The starting design was a helical minibinder of 94 residues, modelled against a Nudix hydrolase domain-containing protein from Pseudomonadota. Every structure described here, and every gain, loss or tie in binding, was a computational estimate rather than a measurement.

Target sequence: MGMFETPIATVDVALFTVSEGRLCVMLAKRPDDSEIFPGVFALPGGYIHVTEDDDAEACARRVLRGKAGLRVPYLEQLCTFSGKFRDPRAWSLSVAYYAVVPATELVGTSLRLAPVDELPALPFDHNQIVATASRRLRGKASYSSLPTFLLPEKFTFDELHAVYQQVMGVGINKVSFRRKIENQGIVVPVPGEKHYGAHRPAQLYRAAERTLMEFDQII

Starting binder sequence: SMEFFKKAMKLVLKMIQILMLLSQEVNFKERNKLLLELMNARNQLAQIVDENEDDDDDEEVIEKLKEILEKINKLIEIIVPKLKEQKAKMKAQQ

Folding the sequences together gives this model.
């Protein structure tokens, strides 16, 4: 018998990709039998299942598998959103996560892609969750290999440069960017493999590490 | 200082308009949409209050906005059961 009421504990995931040159977040349609906002698009999320989920991260991964059929290359806890009014049904908390995935992994999914800068009204505090997550993502891109997780395994340098610009939302001098990326050692050439395009082949690269690498200088 | 107040009052007027519409008989889909818009406007007003609450020059205005937020939050709690009840009526008639 507990002395205190326990709050509803949930996880929500801001799943990002880049599509058509734009940073986008993935939305899931709420079930038709939801108590509130049935059929409305929202961040993928759900209640923590204390018997299945070893922790909040496990819940986030279960949500991504269940709502999208996805295993993501990068997932990180954002922060907790909580309080009396975010869900009018009850006091609740959401341990929010953000994740990134290449757009090619989303083909055939039932998730809806929404550009972050044209985001519709979302239920609860999900617009604030996306705003906070996109700020975190953009900041982290300036000092880490995080944008490489938005690319397929092999990519050209021009694709890497483009994804950094798309995530950060600013133009980046290509010569300066190449020098920094080469000095940080976050990508390596794939020997003997090139991408064949309109004019001349471009060297293919892959991420040097499967985990996030941080820079010693901001891009 | 007048910029945040102007934004806040636009949100308050929008929420009053939404509440007037919710006081009328509307179908479930429209009620669901109006509730979503109301909560989004409430969230935006709450953010404005949070961003400006440390400004001593605007303390009286901020306290008034907090009172409005409290009233809006209570109304939202009341509206949620009515949304659920209206959905049940639609389902029973189909």
């Amino acid at each position: 018998m507990g002395m205190f009421e326990t709050p509803i504990a949930t996880v929500d995931v801001a799943l990002f990709t880049v599509s058509e040159g734009r940073l986008c977040v993935m939305l899931a349609k709420r079930p038709d039998d939801s108590e509130i906002f049935p059929g409305v698009f929202a961040l993928p999320g759900g209640y923590i299942h204390v018997t299945e989920d070893d922790d909040a991260e496990a819940c986030a991964r279960r949500v991504l598998r269940g709502k999208a059929g996805l295993r993501v290359p990068y997932l990180e806890q954002l922060c907790t959103f909580s309080g009396k009014f975010r869900d009018p049904r009850a006091w609740s908390l959401s341990v929010a996560y953000y994740a990134v995935v290449p757009a090619t992994e989303l083909v055939g999914t039932s998730l809806r892609l929404a550009p972050v800068d044209e985001l519709p009204a979302l239920p609860f505090d999900h617009n604030q969750i996306v705003a906070t997550a996109s700020r975190r993502l953009r900041g982290k891109a300036s000092y880490s290999s995080l944008p490489t997780f938005l690319l397929p395994e092999k990519f050209t340098f021009d694709e890497l440069h483009a994804v950094y610009q798309q995530v950060m939302g600013v133009g980046i001098n290509k010569v300066s960017f190449r020098r920094k990326i080469e000095n940080q050692g976050i990508v390596v050439p794939v020997p003997g493999e090139k991408h064949y395009g309109a004019h001349r082949p471009a060297q293919l690269y892959r991420a040097a590490e499967r985990t996030l690498m941080e820079f010693d200088q901001i891009i | 200082s007048m910029e945040f107040f102007k934004k806040a009052m636009k949100l308050v007027l929008k929420m009053i308009q939404i509440l007037m519409l919710l006081s009328q008989e509307v179908n479930f889909k429209e009620r669901n949409k109006l509730l979503l818009e109301l909560m989004n406007a409430r969230n935006q007003l709450a953010q404005i209050v949070d961003e400006n609450e440390d400004d001593d020059d605007d303390e009286e205005v901020i306290e008034k906005l907090k009172e409005i937020l409290e009233k809006i939050n209570k109304l939202i709690e009341i509206i949620v059961p009515k949304l659920k009840e209206q959905k049940a009526k639609m389902k029973a008639q189909q």

The binder sat on a surface made mostly of target loops, with its helix 2 supplying most of the contacts. Binder residues N32, L35, L36 and M39 gathered around the target's F37, while F28 rested on the target's P38. Along the same helix, N32, N40, R42 and N43 formed hydrogen bonds to the target backbone at F37, L122, F85 and F124, respectively. Further along the binder, N73 lay against the target's F85, I76 and V80 met its P88, and K84 made a salt bridge with its E35.

The first step introduced L22I in helix 1. Against the starting design, this variant won on predicted affinity. Neither leucine nor isoleucine kept up a contact with the target, so the interface did not explain the gain. Isoleucine branches closer to the backbone and may have altered the binder's own packing. The variant became the running best, on which the next mutation was made.

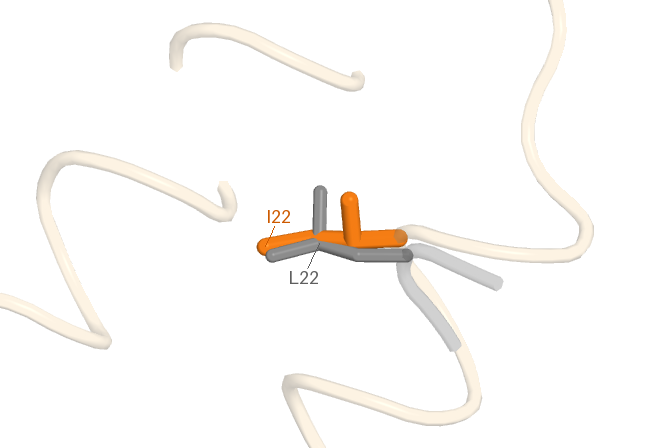
L22I, with no target residue near enough to draw; in the close-ups, the old side chain is gray, the new one orange and target residues blue. Here and below, any dashes link polar atoms that lie close in one sampled model; some don't hold up in repeat predictions, and the text doesn't count them.

With K87R, in helix 4, the modelled bond with the target was about as strong as in the running best. Lysine had hydrogen-bonded to the backbone of target D32 and leaned on D33. Arginine reached the backbones of both D32 and S34 and leaned on E35 instead. Both side chains are long, positive hydrogen-bond donors, and they seemed to suit this acidic target loop equally well. K87 stayed.

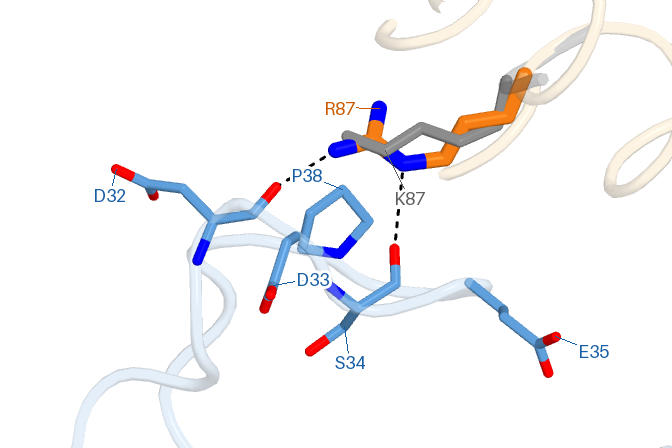
K87R beside target residues D32, D33, S34, E35 and P38.

Next came N43K in helix 2, a variant expected to bind the target far more weakly than the running best. Asparagine had made a hydrogen bond to the backbone of target F124, whereas with lysine the binder could not be placed reliably. A short amide probably fitted this spot in a way that a long, charged chain could not. The mutation was dropped.

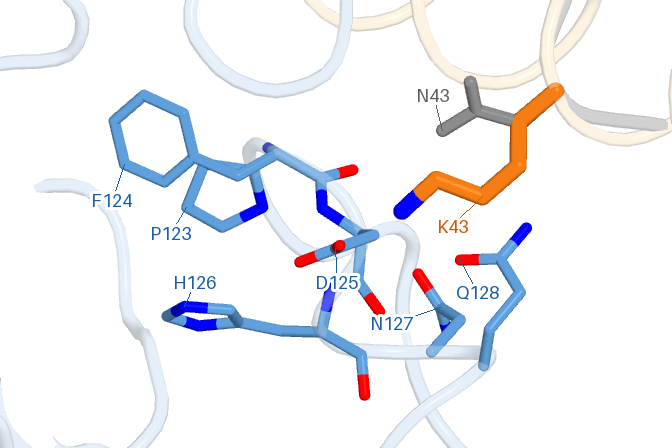
N43K laid onto the earlier design's pose, with target residues P123 through Q128.

The fourth step combined L35F in helix 2, I76M in helix 3, V80A in the following loop and K87E in helix 4. In the calculations, the set appeared to compromise binding severely. F35 kept leucine's contact with target F37 and added P88, A80 still met P88, and position 76 only grazed that proline before and after. E87 lost lysine's hold on target D32 and D33, plausibly through repulsion between like charges. The binder's R42 hydrogen bond and K84 salt bridge also disappeared. No single mutation could be blamed, and none was kept.

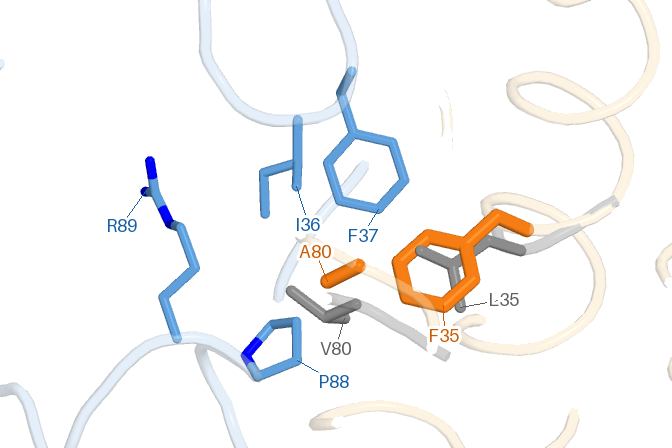
V80A and L35F among target residues I36, F37, P88 and R89.

F28W, N32M, R42E and N43G were then made together in helix 2. Against the running best, the variant lost heavily on computed affinity. F28 had covered target P38, and the other three residues had bonded to the target backbone at F37, F85 and F124. The variant had no dependable pose from which to read new contacts. Removing several hydrogen-bonding side chains at once was a likely cause, though their shares could not be separated. The set was discarded.

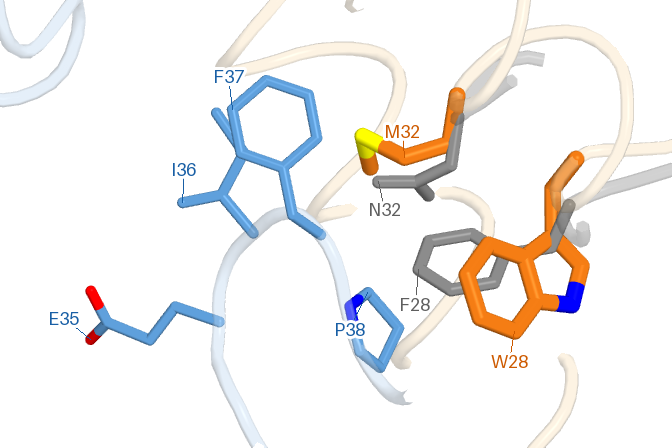
N32M and F28W with target residues E35, I36, F37 and P38.

In the Q47E variant, altered further along helix 2, predicted binding was roughly as strong as in the running best. Glutamine had no lasting contact with the target, and glutamate only brushed its Q128. The position seemed too peripheral for the added charge to matter, and Q47 remained.

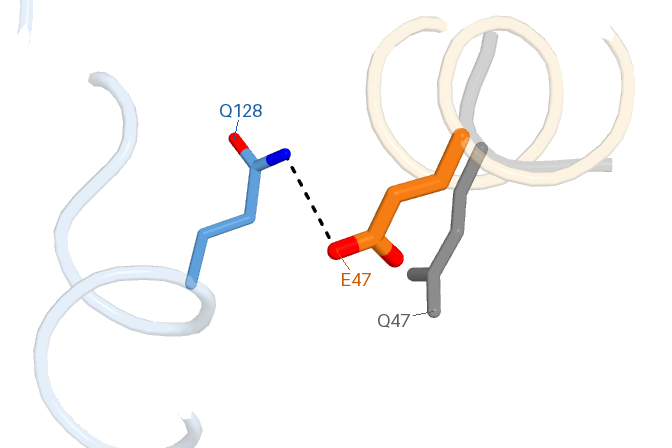
Q47E next to target residue Q128.

The following step made R42L alone in helix 2. Compared with the running best, this variant was expected to bind much more weakly. Leucine lay against target F85, but its hydrocarbon side chain could not replace arginine's hydrogen bond to that residue's backbone. Other contacts rearranged too: binder N32 and N40 lost their bonds to the target backbone, while N40 and N43 found target N127 and Q128. Nonpolar contact was apparently a poor substitute for the polar anchor, so R42 was retained.

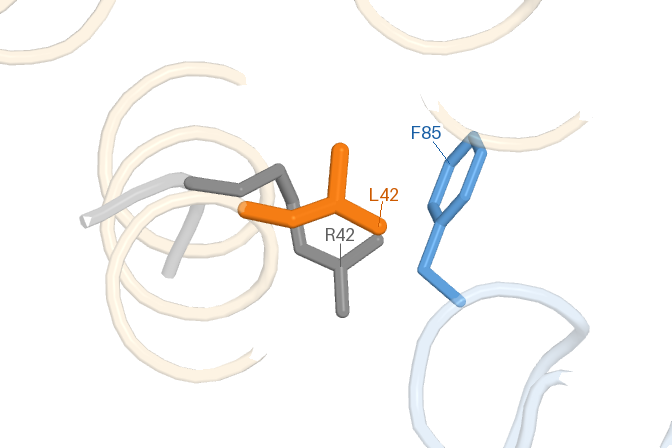
R42L beside target residue F85.

Another step brought together Q17E in helix 1, K33D and L36V in helix 2, and K74E in helix 3. As modelled, the combination appeared to boost binding. Positions 17 and 74 had no persistent target contact in either form, while the binder's new D33 just reached target V40. The smaller V36 preserved leucine's contacts with target F37, A121, L122 and P123 and added V40. Elsewhere, binder N32 moved its hydrogen bond from the backbone of target F37 to that of P38, binder N40 switched from target L122 to N127, and binder V80 gained target I36. Valine may have fitted the hydrophobic patch better, or the more negative surface may have helped, but neither effect was isolated. All four mutations were carried forward.

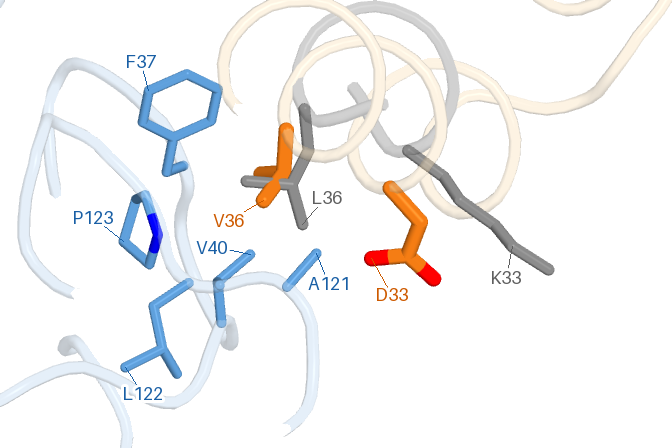
L36V and K33D with target residues F37, V40, A121, L122 and P123.

On that background came N32G and N40S in helix 2, I76L in helix 3 and K87Q in helix 4. The variant lost to the running best by a wide margin in predicted affinity. Binder N32, N40 and K87 had all supplied hydrogen bonds, reaching target P38, N127 and the pair D32 and S34, respectively, whereas I76 had hardly touched target P88. No trustworthy placement emerged for the variant. Shortening or removing those polar side chains may have loosened several attachments together, and glycine may also have destabilized the helix. None of the four was adopted.

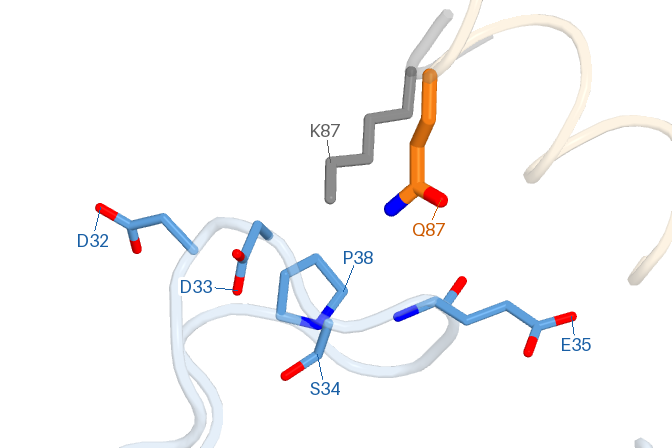
K87Q laid onto the earlier design's pose, near target residues D32, D33, S34, E35 and P38.

In the E77I variant, changed in helix 3, the computed bond with the target was stronger than in the running best. Glutamate had made no stable contact, but isoleucine settled against target F85 and P88. The rings of phenylalanine and proline offer nonpolar surfaces, which probably suited a branched hydrocarbon better than a carboxylate. Binder V80 also gained target F37, L83 gained target D33, and N40 returned from target N127 to the L122 backbone, although N32 lost its hydrogen bond and V36 its contact with target V40. E77I joined the running best.

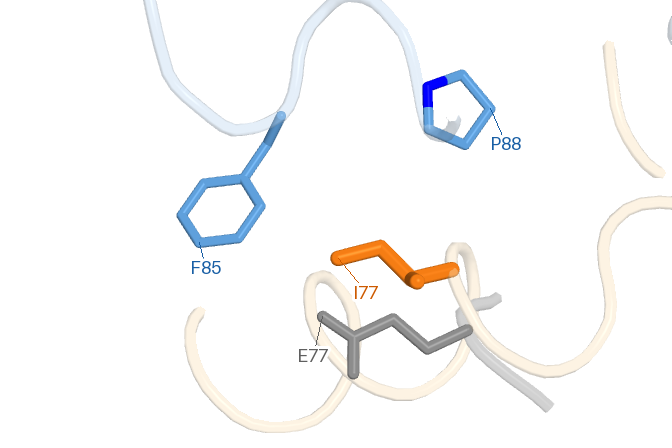
E77I with target residues F85 and P88.

K82M, in the loop between helices 3 and 4, gave a variant expected to bind more weakly than the running best. Lysine had only skimmed target E35 and I36, and methionine made no consistent contact. Nearby, binder I77 let go of target F85 and V80 of target F37, while helix 2 regained some earlier contacts. The lysine may have helped position the loop, or offered a useful positive charge near the target's acidic residues. It stayed in place.

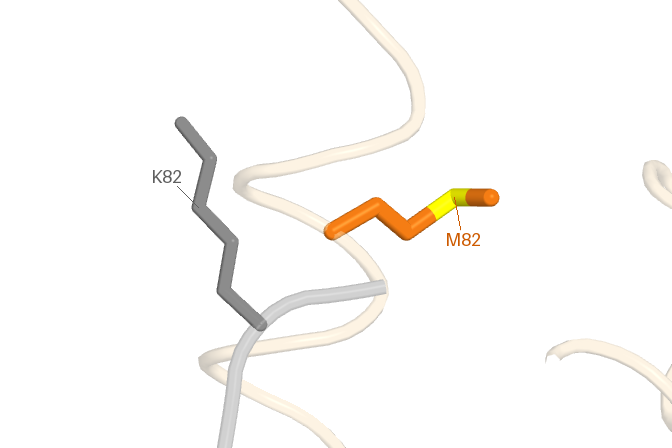
K82M, with the old binder laid onto the new pose and no target residue close enough to draw.

The next mutation, N73L in helix 3, appeared to compromise predicted binding badly. Leucine kept asparagine's contact with target F85 and even added P88, but binder R42 lost its hydrogen bond to the F85 backbone and I77 lost its contact with that residue. Leucine may have competed with these neighbours for the same small patch, so that a local gain cost more useful interactions. N73 was kept.

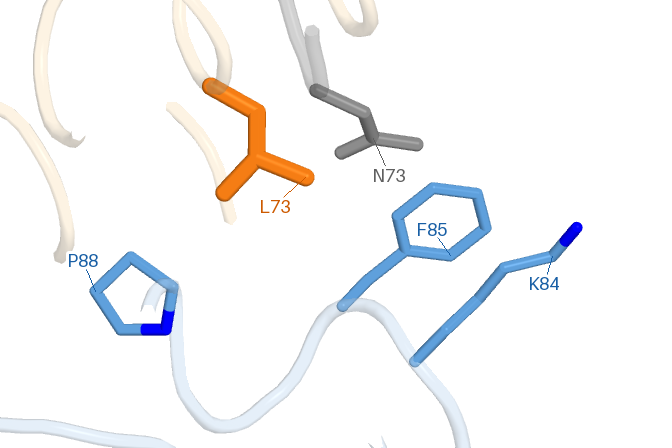
N73L near the target's K84, F85 and P88.

L83P followed, near the start of helix 4. Against the running best, it lost by a long way on modelled affinity. Leucine had nestled against target D33 and E35, and its backbone had hydrogen-bonded to both the backbone and the side chain of E35. Proline still touched E35 but made neither bond. The binder shifted on the target, and its neighbouring K84 also lost a backbone hydrogen bond to E35. Proline has no amide hydrogen to donate and restricts backbone geometry, which likely disrupted this arrangement. The mutation was set aside.

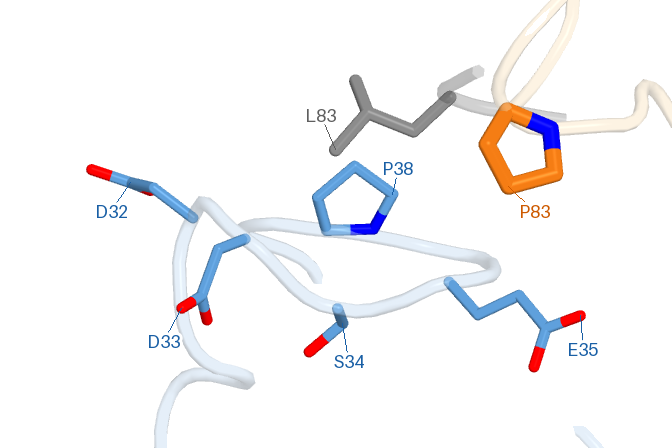
L83P with target residues D32, D33, S34, E35 and P38.

With K84G, also in the binder's helix 4, the predicted bond with the target was weaker than in the running best. Lysine had rested against target E35 and hydrogen-bonded to it through its own backbone. Glycine scarcely reached E35, and binder L83 lost a hydrogen bond to the same residue. Although glycine can still donate a backbone hydrogen bond, its flexibility and missing side chain may have left this segment less well seated. The lysine was retained.

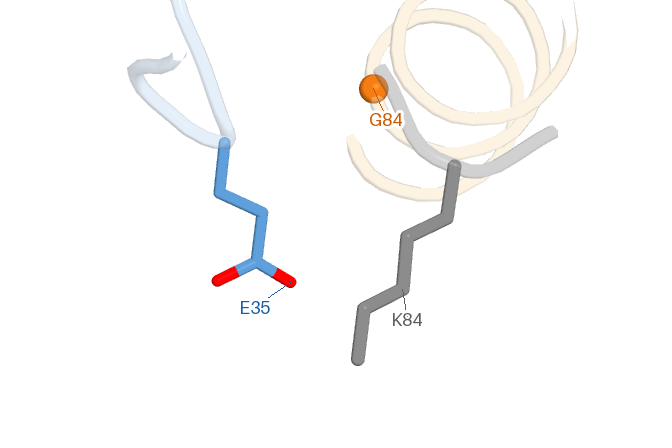
K84G and target residue E35, with the old binder laid onto the new pose.

A further step revisited the binder's loop with K82N. This variant was expected to bind far more weakly than the running best. Like methionine, asparagine lost lysine's light touch on target E35 and I36. Binder V80 also came away from target I36 and F37, and L83 from target D33, despite some new contacts along helix 2. Since both a nonpolar and a neutral polar replacement fared worse, lysine's charge or its influence on loop shape probably mattered more than its slight contacts suggested. K82 again stayed.

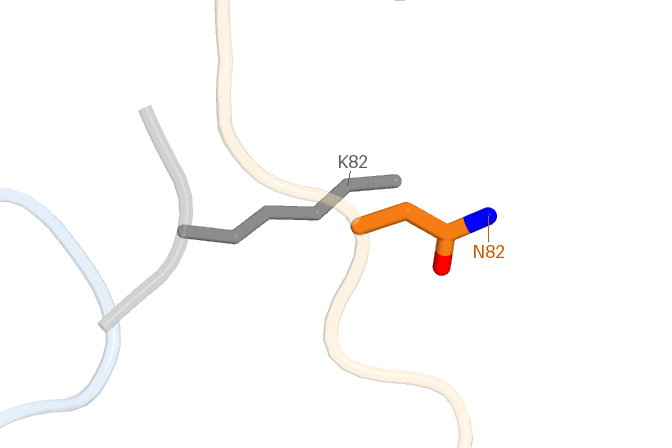
K82N, with the old binder laid onto the new pose and no target residue within drawing range.

E37D, M39T and N40Q in helix 2 were then combined with I76L in helix 3. By computation, the group appeared to compromise binding greatly. E37 and I76 had been marginal contacts, but M39 had spanned target F37 and P88, and N40 had touched target A121 while bonding to the L122 backbone. The variant's position on the target was too uncertain to interpret. Threonine may have been too short to span the two rings and glutamine too long for the hydrogen bond, but neither was tested alone. The group was not carried forward.

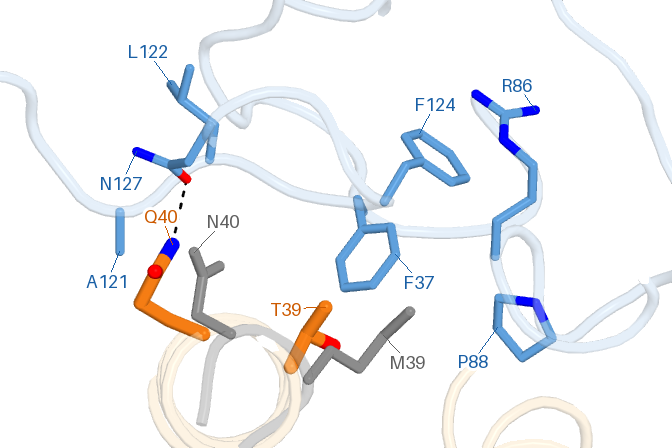
M39T and N40Q with target residues including F37, P88, A121, L122 and N127.

The best design overall was the one reached with E77I. It carried Q17E, L22I, K33D, L36V, K74E and E77I, had a confidently modelled interface, and was predicted to bind far better than the starting design.

Final binder sequence: SMEFFKKAMKLVLKMIEILMLISQEVNFKERNDLLVELMNARNQLAQIVDENEDDDDDEEVIEKLKEILEKINELIIIIVPKLKEQKAKMKAQQ

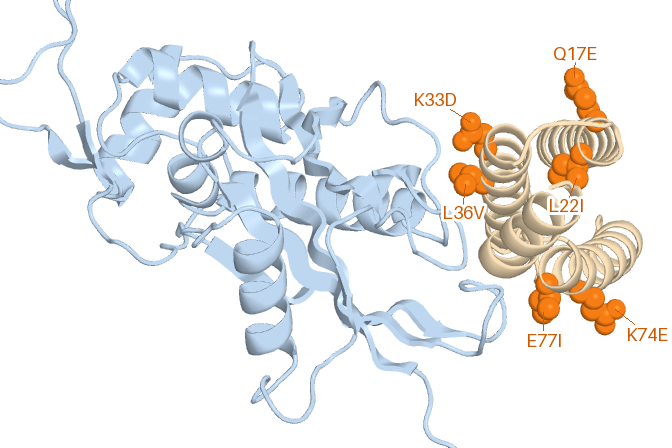
The whole final complex, with the target pale blue, the binder pale orange and the side chains that differ from the start as orange spheres.

For this target, the predictions favored a hydrophobic centre flanked by hydrogen bonds to the target's loop backbones. Binder L35, V36, M39 and V80 surrounded target F37, with N32 alongside and F28 on target P38. A branched nonpolar residue at binder position 77, against target F85 and P88, gave the clearest gain traceable to one interface mutation. The polar anchors were arginine at 42 and asparagine at 43, bonded to the backbones of target F85 and F124. N40 bonded to target L122 as well, though it was only ever changed in groups. Near the target's acidic loop, the predictions favored lysine at 82, L83 and K84 with their backbones bonded to target E35, and either lysine or arginine at 87. They disfavored leucine at 42 or 73, lysine at 43, the neutral replacements tried at 82, proline at 83 and glycine at 84. Added hydrophobic contact was predicted to help where it left the anchors at 42 and 43 intact.